The target is 4,4'-diaponeurosporenoate glycosyltransferase.

Target sequence: MNQKFPFVSIIIPVYNDSKRLTNCLEKLEFQTYPKDLYEVIVVDNNSEEDIKKIVNQFKQAQITHESRQGSYAARNQGISVAKGNIFGFTDSDCIPNTDWIEKGVEKLLQIPNCGLVAGEVQIFFKNPEQPTVFEIYDRMNFLRQKYYIDNYKFGATANIFTFKNIFEVVGLFNHELKSGGDSEWGKRVFSAGYTQVYADNVLVTHPARYSWEDISKKALRITEGLYRQGKERQSLANFILEILRDLKSPFKEINQVFHNQYSSEFIQKIKLMILVISIKHIRARKKVRLYL

Starting minibinder sequence: MSLEKLYEKNAKELYKELKKAFKKGAFSKKLAKFLLEAAENKIRIIKELEKKYKKRGGSITKEQAAALNQQATSPKSQGFSAKELLKLAKKD

This is the structural model for those sequences.
């Protein structure tokens, strides 16, 4: 058995994102990992665009389909057709580093009893000299892989490597979750006694969200996902505690706003604070709706 | 839409949703009033910060920034505490 270069399956869900998928697949076509020892599985989640036409341009890539809506349903379909004993996950809007597969596999094999490697997701701004408050918020609050591993025992599926047998032991992603399926799955991996690590040299880059629409959609999906993840009917006391998390003084978030390295102007810090509190308000509104 | 207008829209929608939940009997009148006041207090605090910023013309000292951060995070400026709200939720 070739233990230095095991066969690896890279799984990428896609929905109506053919342009950025092309950029992702270009980087995956020319990895430092031996070409005959990895495959790229693109899972089309009922795109309106012709994803197959894009995927067929790449020798390392193949397509499969998932009719059930949701990125975790799509990832599970990718798992079902994967040939590898090691899986790597990224998203269609991520750009893997040229040595991404090599470094991900190396780290996964290096760590005894490893169930999960979470690689760095480097968020980049459309205009690095003048980022918007939306982009700064996105960088501050999402895809923080080291923070997720250290504090919440999961890695975002934008950049993880794991073994096929982990899914055999703890089960697949919960495809009914609109968001947080990576958190729910990662916690099962942790509870099963596996080691989880963060690796800063296992790198993909991801564009910052730069609109209210994109950020608010993400925040609402996370809120609904957490509500549905492990709770039946919420008690009134728990409902009030959840509302209080959004309506109380956002001291932790204010501290992040005033100490972030991406904004030096006070007016931008005030605008960022307005955005933080606006997001908290839409989360609170969603929690009220879910409680009813 | 400006960030201020976006905030005002989202605050109004939260207010409407809390009123709707009260009319459906989801929580007591006392608890509904408290939650609505907590939501309104954040609107007032943001408007006060916006006025102070506009008055200074986009420039502010390090000491003034620290004072605004303290004001924005003070439990007294919010008009409530988590313990008080938890006590109300347990009674109702």
């Amino acid at each position: 058995m070739n233990q230095k270069f095991p066969f690896v399956s890279i799984i990428i869900p896609v929905y109506n994102d053919s342009k950025r998928l092309t950029n992702c697949l270009e980087k995956l076509e020319f990895q430092t990992y031996p070409k005959d020892l990895y495959e790229v599985i693109v899972v089309d989640n009922n795109s309106e665009e012709d994803i197959k036409k894009i995927v067929n341009q790449f020798k390392q890539a193949q397509i499969t389909h998932e009719s059930r809506q949701g990125s975790y349903a799509a990832r599970n379909q990718g798992i079902s057709v994967a040939k590898g004993n090691i899986f790597g996950f990224t998203d269609s809007d991520c750009i893997p580093n040229t040595d991404w597969i090599e470094k991900g596999v190396e780290k996964l094999l290096q760590i005894p009893n490893c169930g999960l490697v979470a690689g760095e997701v480097q968020i980049f701004f459309k205009n690095p000299e003048q980022p918007t408050v939306f982009e700064i918020y996105d960088r501050m609050n999402f895809l923080r892989q080291k923070y997720y591993i250290d504090n919440y025992k999961f890695g975002a599926t934008a950049n993880i490597f794991t073994f096929k047998n982990i899914f055999e032991v703890v089960g697949l992603f919960n495809h009914e979750l609109k968001s947080g399926g990576d958190s729910e799955w990662g916690k099962r991996v942790f509870s099963a006694g596996y080691t989880q690590v963060y690796a800063d040299n296992v790198l993909v880059t991801h564009p910052a969200r730069y609109s209210w629409e994109d950020i608010s959609k993400k925040a609402l999906r996370i809120t609904e996902g957490l509500y549905r993840q492990g709770k039946e009917r919420q008690s009134l006391a728990n409902f009030i505690l959840e509302i209080l998390r959004d309506l109380k003084s956002p001291f932790k978030e204010i501290n992040q706003v005033f100490h972030n390295q991406y904004s030096s102007e006070f007016i931008q810090k005030i605008k960022l604070m307005i955005l933080v509190i606006s997001i908290k308000h839409i989360r609170a509104r969603k929690k009220v709706r879910l409680y009813l | 839409m400006s960030l201020e207008k976006l905030y005002e829209k989202n605050a109004k929608e939260l207010y409407k949703e809390l009123k709707k939940a009260f009319k459906k009997g989801a929580f007591s009148k006392k608890l509904a009033k408290f939650l609505l006041e907590a939501a309104e207090n954040k609107i007032r605090i943001i408007k006060e910060l916006e006025k102070k910023y506009k008055k200074r013309g986009g420039s502010i000292t390090k000491e003034q920034a620290a004072a605004l951060n303290q004001q924005a995070t003070s439990p007294k400026s919010q008009g409530f505490s988590a313990k008080e709200l938890l006590k109300l939720a347990k009674k109702d």

All structures and effects on binding described here are computational predictions, not measurements.

Will p.Tyr7Glu + p.Glu17Asp + p.Tyr53Phe let the binder engage the target more strongly than the reference, meaning the best design so far? In binder helix 1, Tyr7 lies against target Ile274, Ile277 and His281, while Glu17 touches target Arg285 and Val288 and forms a salt bridge with Arg289. In helix 2, Tyr53 meets target Phe266 and Ile267.

No, less strongly, by prediction, so the starting design stays. The mutant cannot be placed reliably, leaving its contacts unknown. Putting a charge beside two isoleucines is one plausible cost.

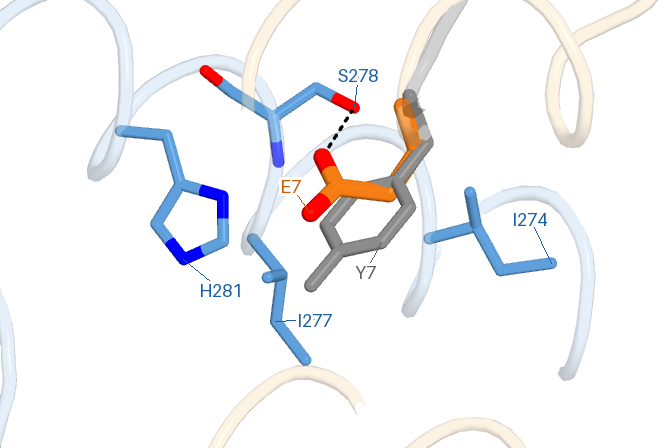
Binder p.Tyr7Glu, with the old side chain gray, the new one orange, and target Ile274, Ile277 and His281 blue. Each close-up shows one of several predicted models, with close polar atoms joined by dashes; the discussion ignores those that don't recur across predictions.

Would p.Leu3Met + p.Leu14Lys + p.Phe80Tyr be expected to raise or lower binding? In helix 1, Leu3 touches target Val133, Phe134 and Lys271, and Leu14 touches target His281, Ala284 and Arg285. Binder loop residue Phe80 makes no lasting contact.

Lower it, most likely. No dependable arrangement emerges, but lysine at 14 would bring positive charge close to target Arg285.

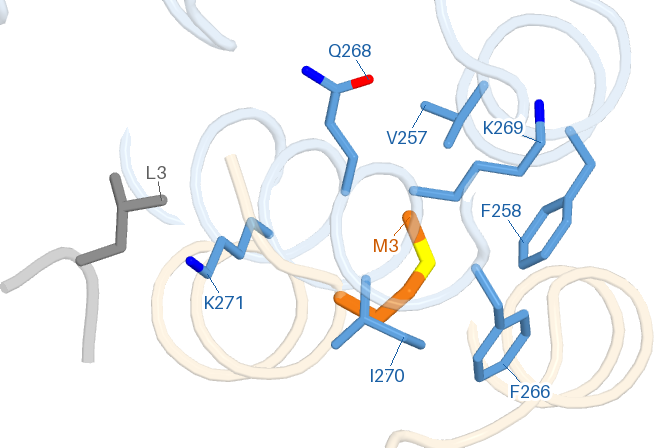
Binder p.Leu3Met, overlaid on the reference pose, with target Phe266, Ile270 and Lys271.

What is the call on p.Glu4Asp + p.Leu14Val: keep, cut, or indifferent? Glu4, in helix 1, rests on target Ile274, and Leu14 sits over target Ala284.

Cut; predicted binding worsens. The new contacts are uncertain. Both mutations preserve chemical character while shortening the side chain, so lost reach may matter.

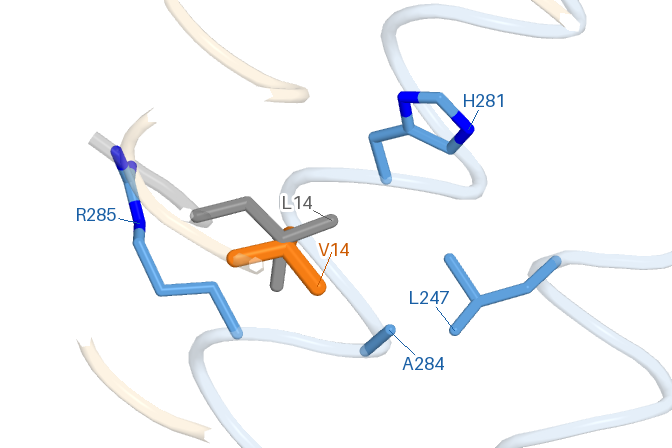
Binder p.Leu14Val with target His281, Ala284 and Arg285.

Is the p.Leu14Trp + p.Leu85Met mutant a tighter or a looser binder than the reference? It replaces the leucine facing target Ala284 and a helix 4 leucine that contacts target Leu244.

Looser, as modelled, with no clear placement. Tryptophan may be too bulky between target His281 and Arg285, although the methionine could share the blame.

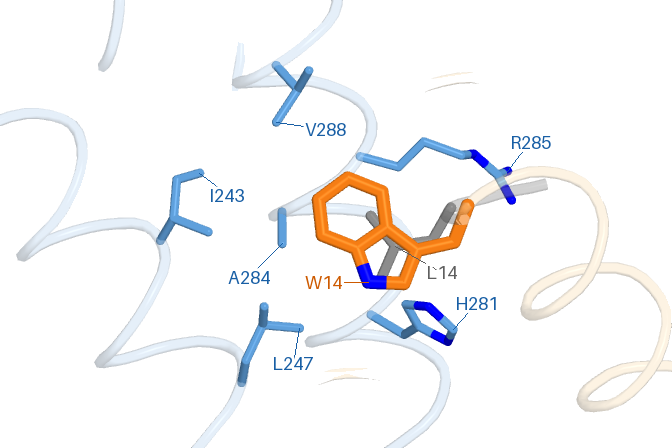
Binder p.Leu14Trp with target Leu247, His281, Ala284 and Arg285.

Would p.Glu4Val + p.Leu14Met strengthen the binder's grip? These helix 1 positions touch target Ile274 and the patch around target Ala284, respectively.

No, the computed grip weakens, and the contacts are unresolved. Methionine is hydrophobic and close to leucine in size, so leucine's branched shape may count, unless the loss comes from position 4.

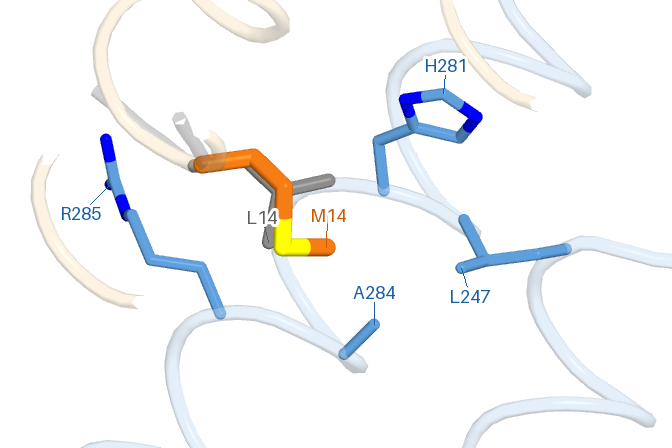
Binder p.Leu14Met with target His281, Ala284 and Arg285.

Does p.Phe27His + p.Lys42Leu + p.Gly58Ser retain, exceed, or fall short of the reference's binding? Lys42, in helix 2, lies along target Leu247, Ile277 and His281 and hydrogen-bonds to the backbone of target Lys248. In the binder's loops, Phe27 touches target Phe239, while Gly58 has no regular partner.

It is predicted to fall short. No trustworthy pose results, but leucine's side chain cannot make that hydrogen bond, and histidine offers target Phe239 a more polar neighbour. Either could hurt.

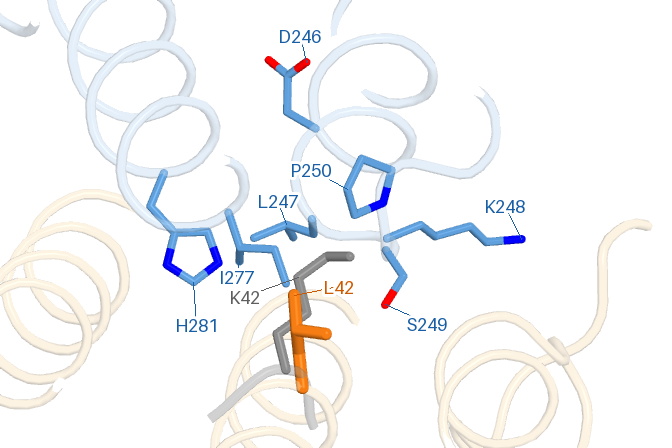
Binder p.Lys42Leu with target Leu247, Lys248, Ile277 and His281.

Will p.Glu13Ile + p.Ser74Asn let the binder engage more strongly? Glu13, in helix 1, forms a salt bridge with target Arg285, and binder loop residue Ser74 has no consistent contact.

No, it is expected to engage less strongly. Its position on the target is unclear, though losing the charge pair is a reasonable explanation.

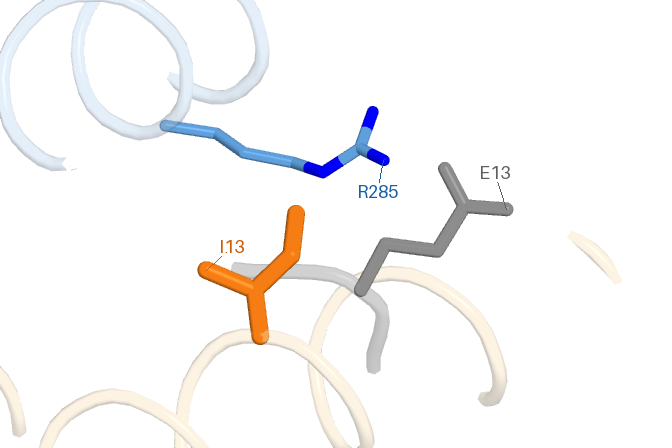
Binder p.Glu13Ile, overlaid on the reference pose, with target Arg285.

Would p.Glu17Phe + p.Leu85Tyr be expected to raise or lower binding? Binder Glu17 pairs with target Arg289, and binder Leu85 leans on target Leu244.

Lower it, most likely. Neither ring can be located with confidence. Phenylalanine removes a negative charge beside two target arginines, and tyrosine may crowd a contact suited to leucine.

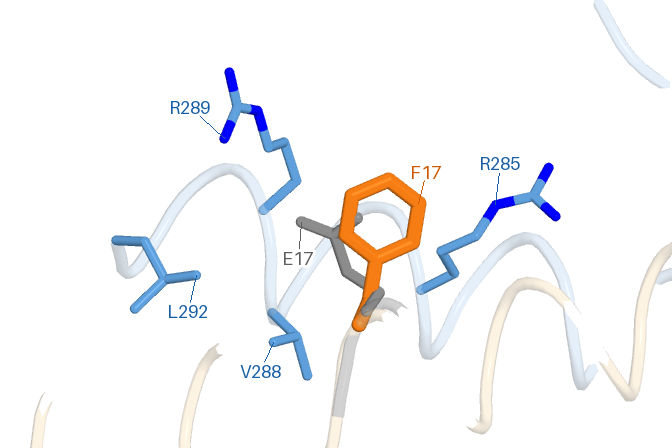
Binder p.Glu17Phe with target Arg285, Val288 and Arg289.

Keep, cut, or indifferent on p.Leu3Lys + p.Ala26Gly? Binder Leu3 meets target Val133, Phe134 and Lys271, while loop residue Ala26 only grazes target Leu236, Tyr291 and Leu292.

Cut; modelled binding worsens, with no settled pose. Lysine may suit the hydrophobic patch poorly and repel target Lys271, and glycine may loosen the loop.

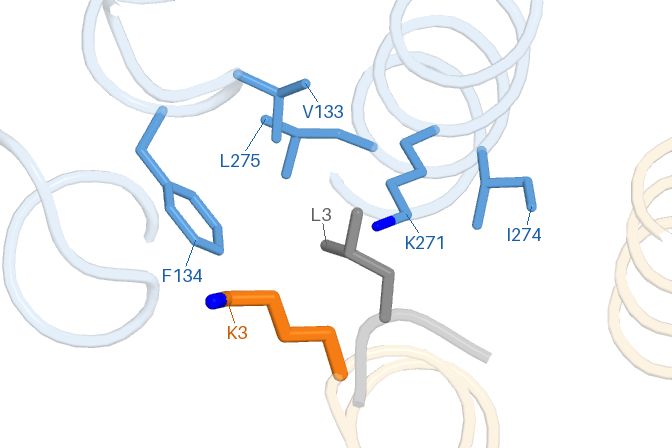
Binder p.Leu3Lys with target Val133, Phe134 and Lys271.

Is p.Glu13Lys + p.Tyr53Leu + p.Ile60Leu tighter or looser than the reference? On the binder, Glu13 pairs with target Arg285, Tyr53 covers target Phe266 and Ile267, and loop residue Ile60 also touches that phenylalanine.

Looser, by prediction. The contacts cannot be read, but reversing the charge at 13 could turn attraction into repulsion, and both leucines may disturb the fit around target Phe266.

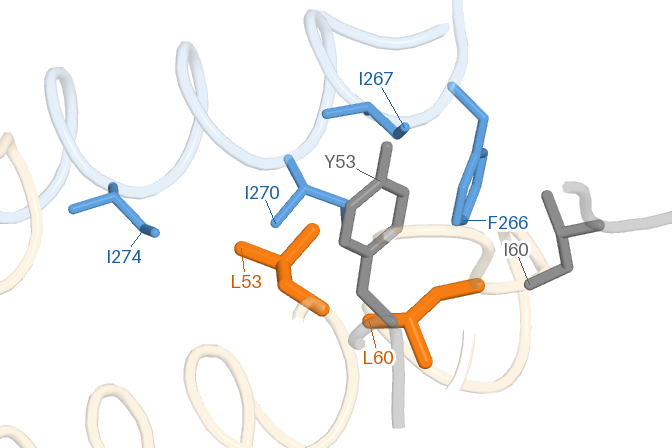
Binder p.Tyr53Leu + p.Ile60Leu with target Phe266, Ile267 and Ile270.

Would p.Leu3Asn + p.Leu35Lys + p.Leu85Phe strengthen the grip? Binder Leu3 and Leu85 touch the target around Phe134 and Leu244, respectively, and Leu35, in helix 2, brushes target Ile243 and Leu247.

No, the predicted grip weakens, and no reliable complex emerges. Two leucines facing hydrophobic surface become polar, which probably costs packing.

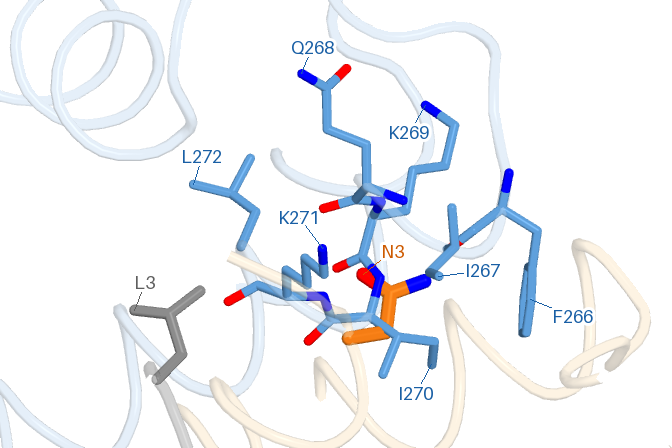
Binder p.Leu3Asn, overlaid on the reference pose, with target Ile267, Ile270 and Lys271.

Does p.Leu14Asn + p.Gln78Ala retain, exceed, or fall short of the reference's binding? Binder Leu14 nestles among target His281, Ala284 and Arg285, and loop residue Gln78 touches target Ser249.

It falls short, as computed, and its placement is doubtful. Asparagine resembles leucine in outline but is costlier to bury, while alanine may not reach target Ser249.

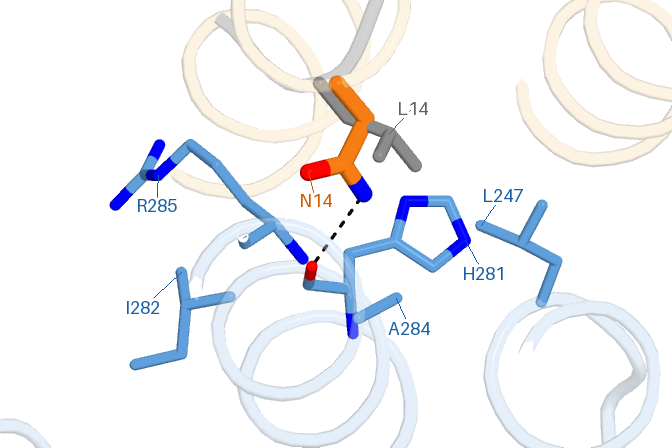
Binder p.Leu14Asn with target His281, Ala284 and Arg285.

Will p.Leu14Tyr + p.Glu17Ile let the binder engage more strongly? The original residues lie a turn apart in helix 1, and both touch target Arg285.

No, less strongly, according to the prediction. Without a credible pose, crowding by tyrosine and loss of the acid near target Arg289 remain only possibilities.

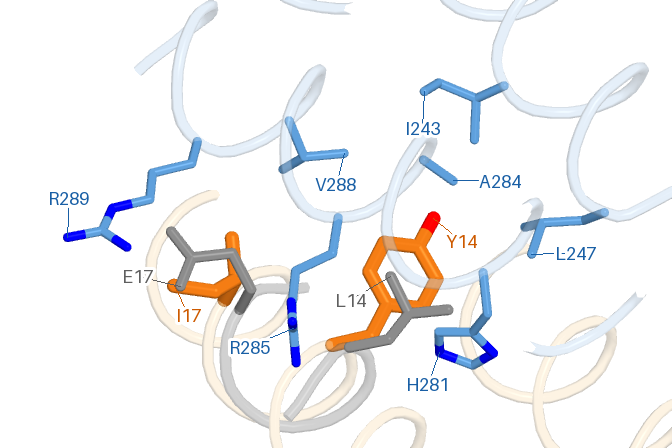
Binder p.Leu14Tyr + p.Glu17Ile with target His281, Arg285 and Arg289.

Would p.Lys42Gln + p.Ala66Lys + p.Leu88Ile be expected to raise or lower binding? Binder Lys42 contacts target Leu247, Ile277 and His281 and bonds to the backbone of target Lys248. Ala66 in helix 3 and Leu88 in helix 4 make no persistent target contact.

Raise it, most likely, and by a large margin, so this mutant becomes the reference. Gln42 still lies against target Leu247 and Ile277, and it hydrogen-bonds to target His281 and the backbone of Asp246 and Lys248. Binder Lys66 and Ile88 remain without steady partners. Binder Ile43 gains target His281, and Ile45 gains target Pro250 and Ile254, while Leu3 loses target Val133 and Tyr7 loses target Ile277 and His281.

Glutamine is the likeliest cause, though it is not tested alone. Its amide both donates and accepts hydrogen bonds, whereas lysine's side chain only donates and leucine's does neither.

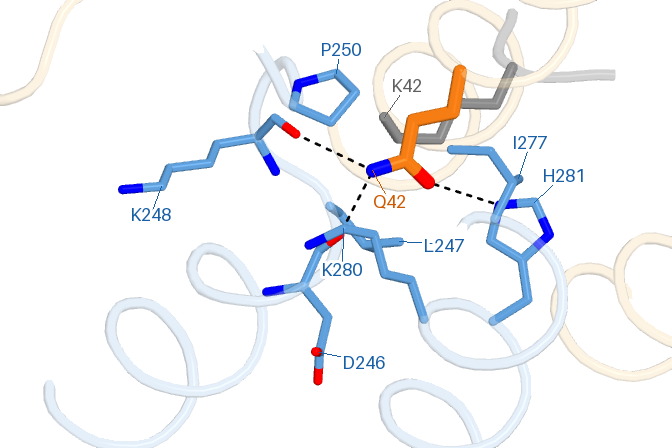
Binder p.Lys42Gln with target Asp246, Leu247, Lys248 and His281.

Keep, cut, or indifferent on p.Ile45Leu + p.Ile46Asp? In helix 2, Ile45 touches target Pro250 and Ile254, and Ile46 rests on target Ile274 and Ile277.

Cut; predicted binding worsens sharply, and the reference stands. The mutant has no convincing placement. Burying aspartate against two isoleucines is the probable penalty, though the change at 45 may contribute.

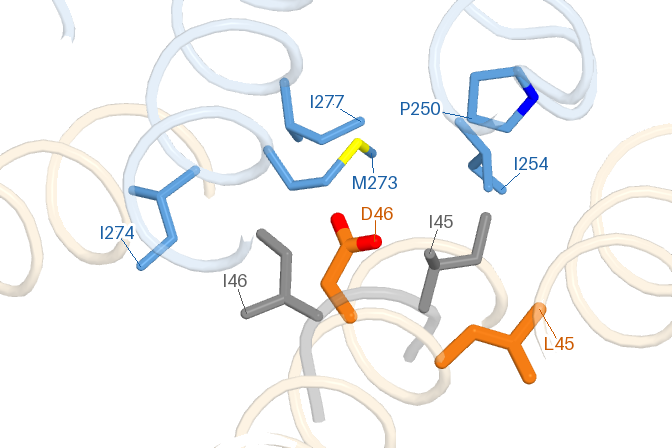
Binder p.Ile45Leu + p.Ile46Asp, overlaid on the reference pose, with target Pro250, Ile254, Ile274 and Ile277.

Is p.Lys62Leu + p.Asn69Val tighter or looser than the reference? In the reference's helix 3, Lys62 touches target His259 and Asn69 touches target Phe251.

Tighter, as modelled, and both mutations are carried forward. Leu62 settles against target Asn255 and Phe258, and Val69 against target Pro250, Phe251 and Ile254. Binder Leu3, Lys52 and Ala65 gain target Ile274, Phe266 and Ile254, respectively, while Ile45 loses target Ile254 and Leu49 loses target Phe258. Nonpolar side chains probably suit this largely hydrophobic stretch better, but the two contributions cannot be separated.

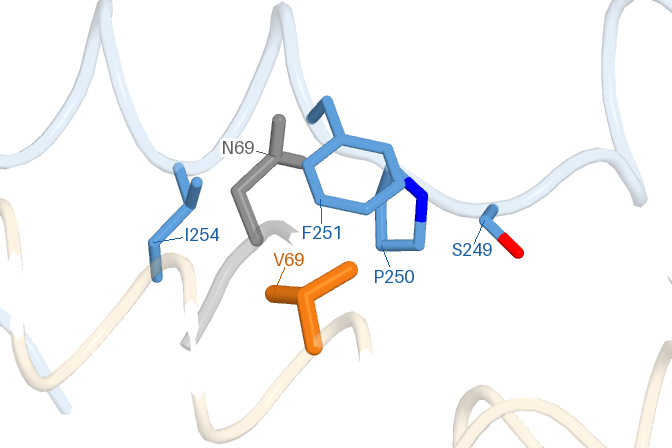
Binder p.Asn69Val with target Pro250, Phe251 and Ile254.

The best design overall carries p.Lys42Gln + p.Lys62Leu + p.Ala66Lys + p.Asn69Val + p.Leu88Ile. Its interface is confidently modelled, and its predicted binding is far better than that of the starting design.

Final sequence: MSLEKLYEKNAKELYKELKKAFKKGAFSKKLAKFLLEAAENQIRIIKELEKKYKKRGGSITLEQAKALVQQATSPKSQGFSAKELLKIAKKD

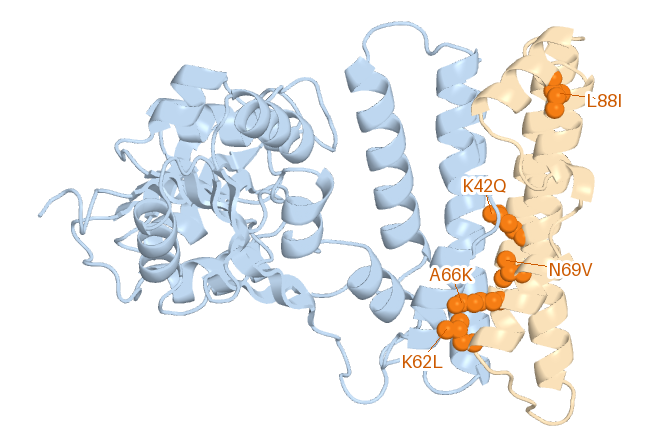
The whole final complex, with the target pale blue, the binder pale orange, and side chains that differ from the start as orange spheres.

The predictions favor broad hydrophobic coverage with a few well-placed polar groups. Among the binder's polar residues, Gln42 bonds to the target backbone from Asp246 to Lys248 and to target His281. Glu13 and Glu17 face target Arg285 and Arg289, although only Glu13 keeps a salt bridge in the final model.

For packing, the favored binder has leucines at 3, 14 and 85, facing target Phe134, Ala284 and Leu244, respectively. It sets Ile46 against target Ile274 and Ile277, Tyr53 and Ile60 around target Phe266, and Leu62 and Val69 along the target stretch from Pro250 to Phe258.

Because every mutant combines changes, each single-position preference is an inference. With that limit, the predictions argue against placing charge on the hydrophobic patches, replacing the glutamates at 13 and 17, removing hydrogen bonding at 42, or altering the leucines at 3, 14 and 85, where even methionine appears only in mutants predicted to bind less well.